The target was the serine-protein kinase RsbW from Eubacteriales.

Target sequence: MDGNITYDNVALILPMKREYVSTARLTASSVANRIGFNIDEIEDIKVAVAEVCNIILSKVTNGADQYRVCFDIQGNTLRITFTGENIPFDCFKDSLENEYGLYIMKALMDSVELCNNDDSIVMTKKIGE

Starting minibinder sequence: SLAAVQAALKIAANELIKVGSEEEKMAKKLFRDVGNLHFESNSQKTRAGKVAYMEKALKAVVENAGLSKELLEKIKAKYPEAADVVDEGMANQ

All structures and outcomes described here were computed with a structural model, and none was verified by experiment.

## Design 1: H38L

With H38L in helix 2, the binder scored below the starting design, which remained the parent. H38 had hydrogen-bonded to target E51 and Y100 and rested against both. Leucine, which has no polar side-chain atoms, kept only the packing with Y100, and binder M54 lost its contact with that tyrosine. The missing hydrogen bonds probably contributed to the decline.

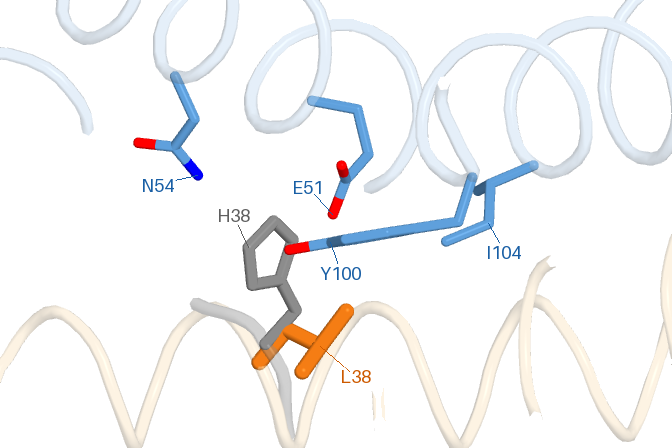
H38L beside target E51, N54, Y100 and I104, with the old side chain in gray, the new one in orange and target residues in blue. The close-ups each come from a single predicted structure, whose polar contacts are dashed; the text follows the consensus of the predictions, so the two can differ.

## Design 2: L9A/N42R

The double substitution L9A/N42R was predicted to bind far worse than the parent. L9 in helix 1 had packed against target Y100, while N42 in helix 2 had touched target R18 and hydrogen-bonded to N54. The model could not place the variant reliably, so its contacts offered no way to separate the two effects.

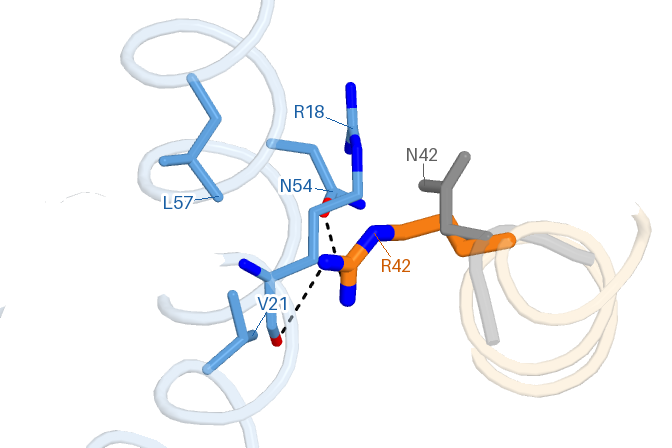
The N42R substitution with target R18, V21, N54 and L57.

## Design 3: N42R

On its own, N42R came out behind in the prediction. The hydrogen bond to target N54 gave way to a backbone hydrogen bond with R18. Binder N36 also lost its bond to target R25, and F39 its contact with target S22, suggesting that the long arginine disturbed this end of helix 2. The larger decline in design 2 implied an additional cost from shortening L9.

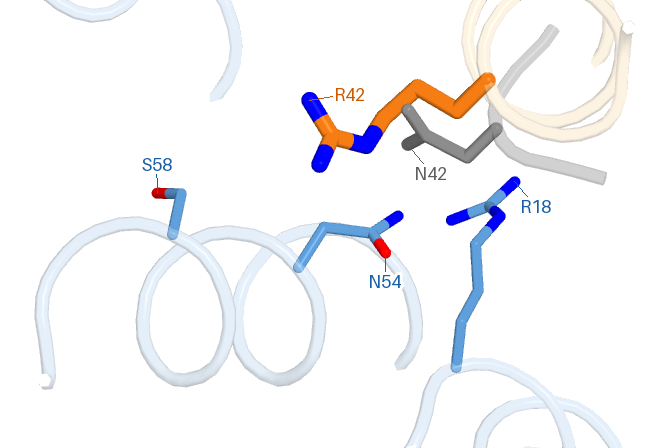
N42R shown with target R18, N54 and S58.

## Design 4: A13L

A13L, in helix 1, scored above the parent and was carried forward. Alanine had only grazed target Y100 and Y103, whereas leucine reached far enough to pack against Y100. Covering more of that aromatic ring with a nonpolar side chain was the likely benefit.

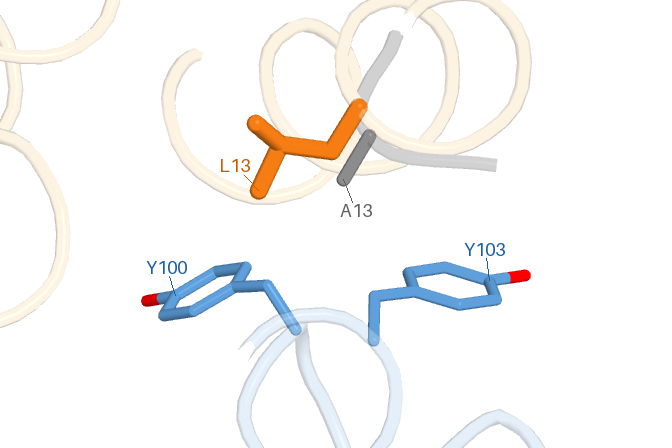
A13L next to target Y100 and Y103.

## Design 5: K10N/I17T

Adding K10N/I17T in helix 1 made the design more likely to bind, by the model, and it became the new parent. K10 had simply leaned on target Y100; N10 hydrogen-bonded to the backbone of N98 and Y100 and packed against E99 and Y100. T17 preserved the contact of I17 with target Y103, and binder K28 gained a salt bridge to target D44. A short amide is well suited to pairing with exposed backbone, but neither substitution was tested alone, so the gain belonged to the pair.

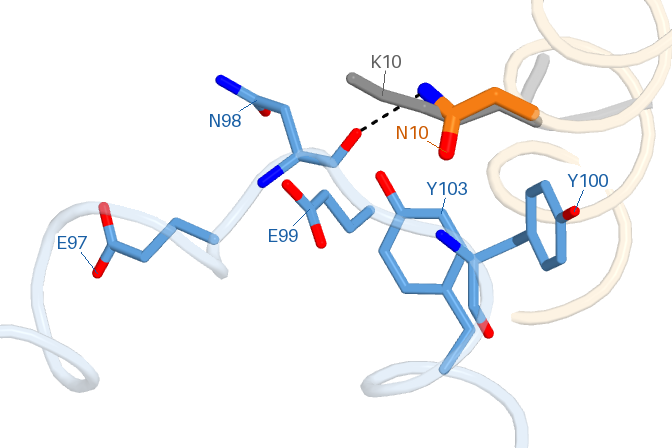
K10N among target E97, N98, E99, Y100 and Y103.

## Design 6: L13F

L13F was far inferior to the parent by the score. Phenylalanine touched target Y103 and I104 as well as Y100, the partner of leucine, while binder N10 lost its hydrogen bond to the target N98 backbone. Despite its wider contacts, the rigid ring may have been too bulky for helix 1 to sit comfortably.

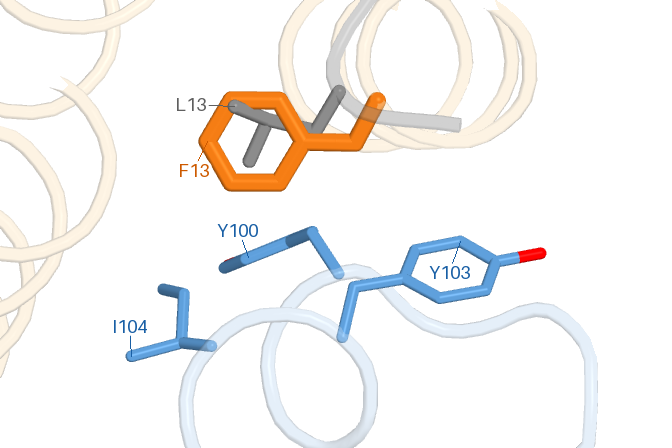
L13F with target Y100, Y103 and I104.

## Design 7: V34I

The helix 2 substitution V34I left the prediction essentially unchanged and was not kept. Valine and isoleucine each made only glancing contact with target I104, so the extra methylene group apparently added little to the interface.

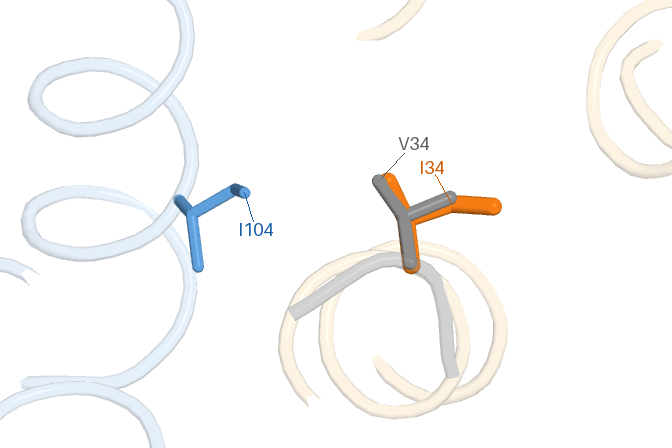
V34I near target I104.

## Design 8: R32W

R32W scored far below the parent. In helix 2, R32 had formed salt bridges with target D40 and D44 and lain against D40 and E43. The variant adopted a shifted pose, with tryptophan against target N98 and Y103, and the hydrogen bonds from binder Q6 to target Y100 and from binder N14 to target Y103 disappeared. Pairing a positive charge with the acidic patch probably helped to orient the whole binder.

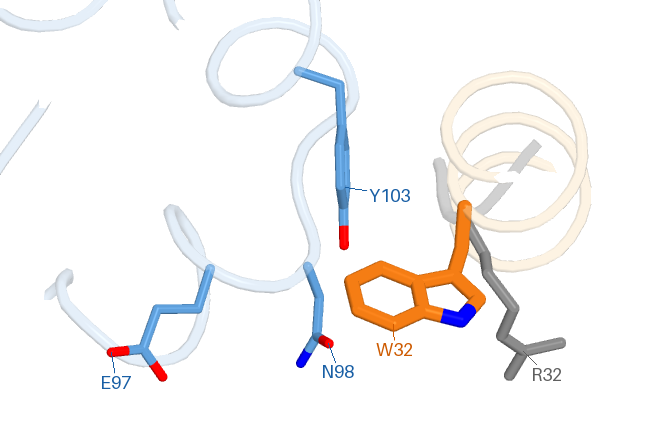
R32W with target E97, N98 and Y103, the old binder superimposed on the new pose.

## Design 9: N14F

N14F, in helix 1, came out about level with the parent, which was retained. Asparagine had both hydrogen-bonded to and packed against target Y103; phenylalanine kept only the packing. Either the bond mattered little or contact between the rings made up for it.

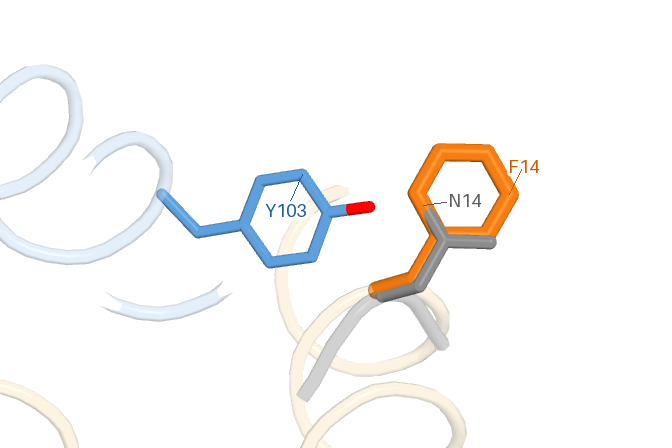
N14F alongside target Y103.

## Design 10: G35E

With G35E, the design was much less likely to bind, by the model. G35 in helix 2 had lightly brushed target V47, E51 and I104, and no reliable complex was obtained for the variant. Glycine probably allowed the helix to approach closely, whereas glutamate would have added bulk and a negative charge near E51.

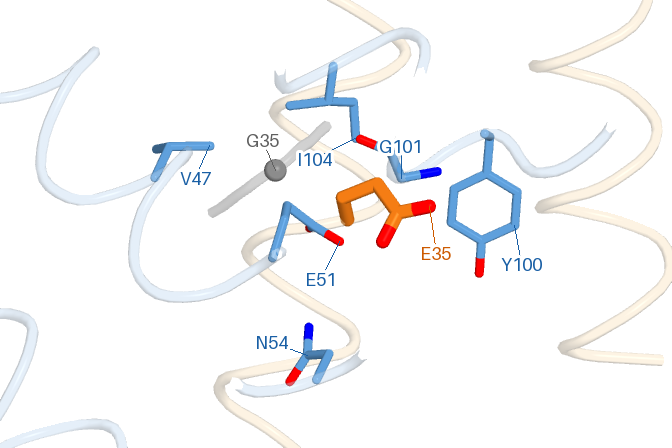
G35E overlaid on the parent's pose, with target V47, E51, N54, Y100, G101 and I104.

## Design 11: F31I/H38R

The helix 2 pair F31I/H38R fell far behind in the prediction. F31 had covered target Y103, I104 and A107; isoleucine kept the latter two and reached L108 but lost Y103. R38 formed a salt bridge with target E51 in place of the histidine's hydrogen bond and no longer packed against Y100. Reduced contact with the two tyrosines was a plausible cause, although the share of each substitution was unresolved.

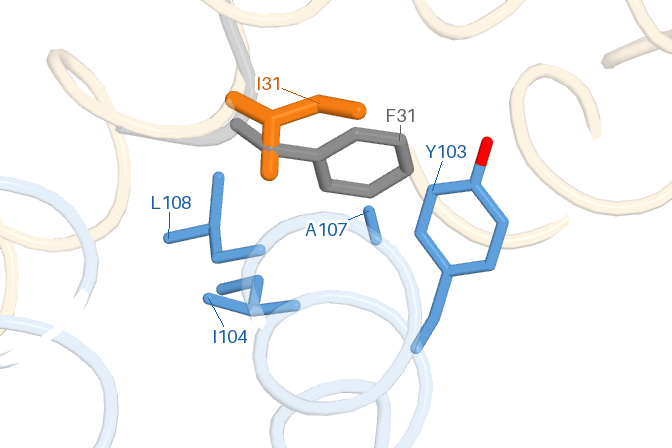
F31I facing target Y103, I104, A107 and L108.

## Design 12: L13F/N36L

L13F/N36L was predicted to bind much worse than the parent. F13 again extended beyond target Y100 to Y103 and I104, while L36 gave up the asparagine's hydrogen bond to target R25 and only skimmed R25 and V47. Binder R32 gained contact with target L108, and F39 lost contact with target S22. Because L13F alone had caused a large decline, the effect of N36L could not be judged.

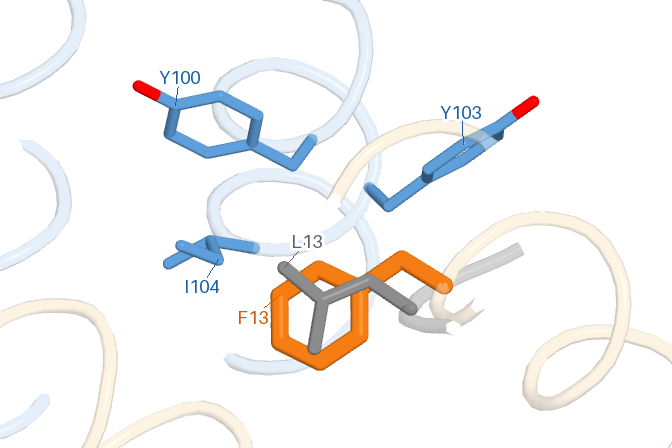
The L13F substitution beside target Y100, Y103 and I104.

## Design 13: Q6L/G35F

The design carrying Q6L/G35F scored far below the parent. Q6 in helix 1 had hydrogen-bonded to and packed against target Y100, and G35 had lain close to target V47, E51 and I104. As with G35E, the model found no dependable binding mode. This was consistent with a lack of room at position 35, although removal of the Q6 amide may also have mattered.

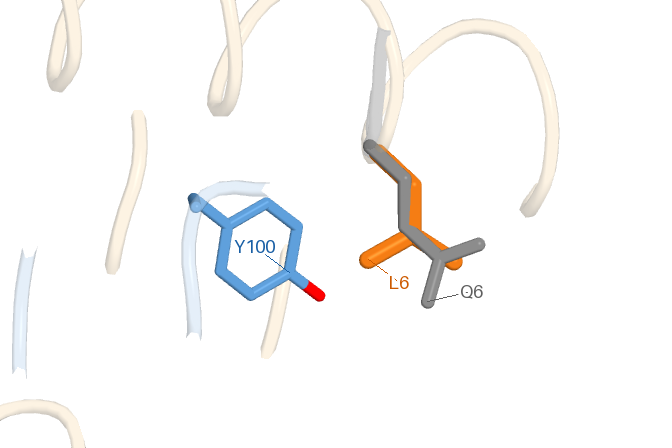
Q6L overlaid on the parent's pose, with target Y100.

## Design 14: N10I/F39I

By the score, N10I/F39I was markedly inferior to the parent. I10 lay against target E99, Y100 and Y103, but its side chain could not reproduce the hydrogen bonds of N10 to the target backbone. In helix 2, I39 contacted target A50 instead of the V21, S22 and R25 surface covered by F39. The salt bridge from binder K28 to target D44 was also lost. Either substitution, or both, could have been responsible.

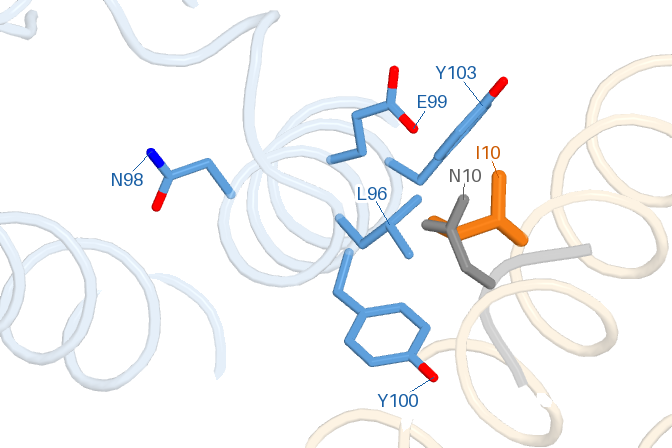
N10I with target L96, N98, E99, Y100 and Y103.

## Design 15: N14H

N14H was predicted to bind about as well as the parent and was not adopted. Like phenylalanine, histidine stayed against target Y103 without the asparagine's hydrogen bond. Together, the two variants suggested that this bond was dispensable when a ring maintained the contact.

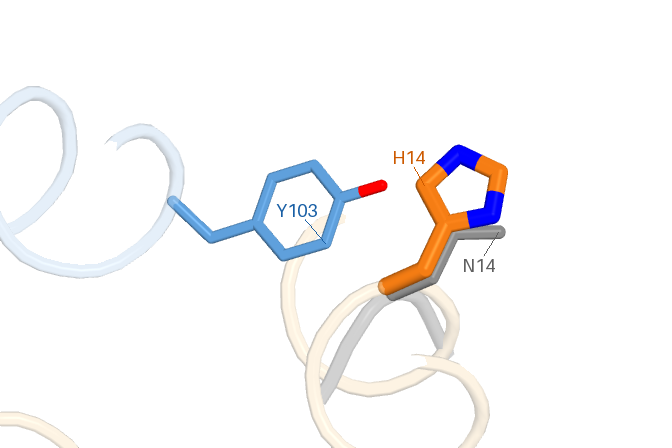
N14H next to target Y103.

## Design 16: N36D

N36D made no appreciable difference to the score, and the parent was kept. The hydrogen bond to target R25 became a salt bridge, but the new carboxylate also sat near target E43. Attraction and repulsion may have roughly cancelled.

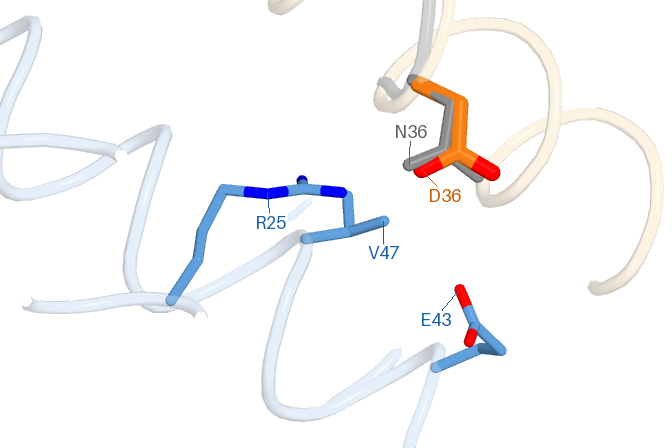
N36D with target R25, E43 and V47.

## Design 17: F39Y/M54R

F39Y/M54R came out behind the parent in the prediction. Y39 retained contact with target V21 and R25 but not S22. In helix 3, R54 hydrogen-bonded to target Y100 where methionine had packed against it, and binder Q6 lost its own bond to Y100. Both substitutions added polarity at packing positions, which may have been unfavorable, but neither was examined separately.

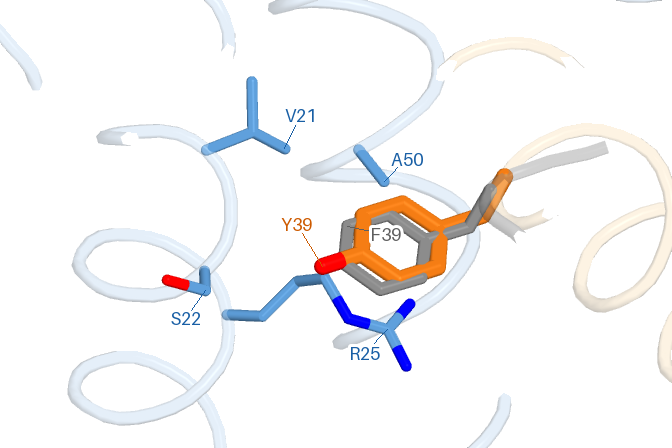
F39Y with target V21, S22, R25 and A50.

## Final design and target preferences

The best design was design 5, which carried K10N/A13L/I17T. It scored far above the starting design, and its interface was predicted with confidence.

Final sequence: SLAAVQAALNIALNELTKVGSEEEKMAKKLFRDVGNLHFESNSQKTRAGKVAYMEKALKAVVENAGLSKELLEKIKAKYPEAADVVDEGMANQ

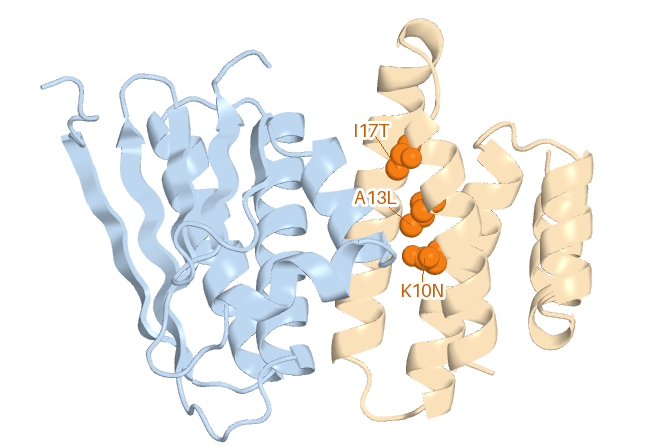
The final complex, with the target in pale blue, the binder in pale orange and side chains that differ from the start as orange spheres.

The predictions favored a binder that surrounded target Y100, using aliphatic side chains at L9, L13 and M54 and hydrogen-bonding amides at Q6 and N10, the latter directed at the target backbone. At position 13, leucine was preferred to both smaller alanine and larger phenylalanine. Binder N14 and T17 met target Y103, while aromatic F31 spanned Y103, I104 and A107. Further along helix 2, the favored arrangement paired positive R32 with target D40 and D44, polar H38 with target E51, aromatic F39 with target V21, S22 and R25, and the short amide of N42 with target N54. Binder K28 added a salt bridge to D44.

V34I, N14F, N14H and N36D were tolerated without predicted gain. The model disfavored replacing G35 with a large side chain, exchanging R32 for tryptophan or H38 for leucine, and lengthening N42 to arginine. Combined substitutions also argued, less directly, for preserving L9, N10, F31 and F39.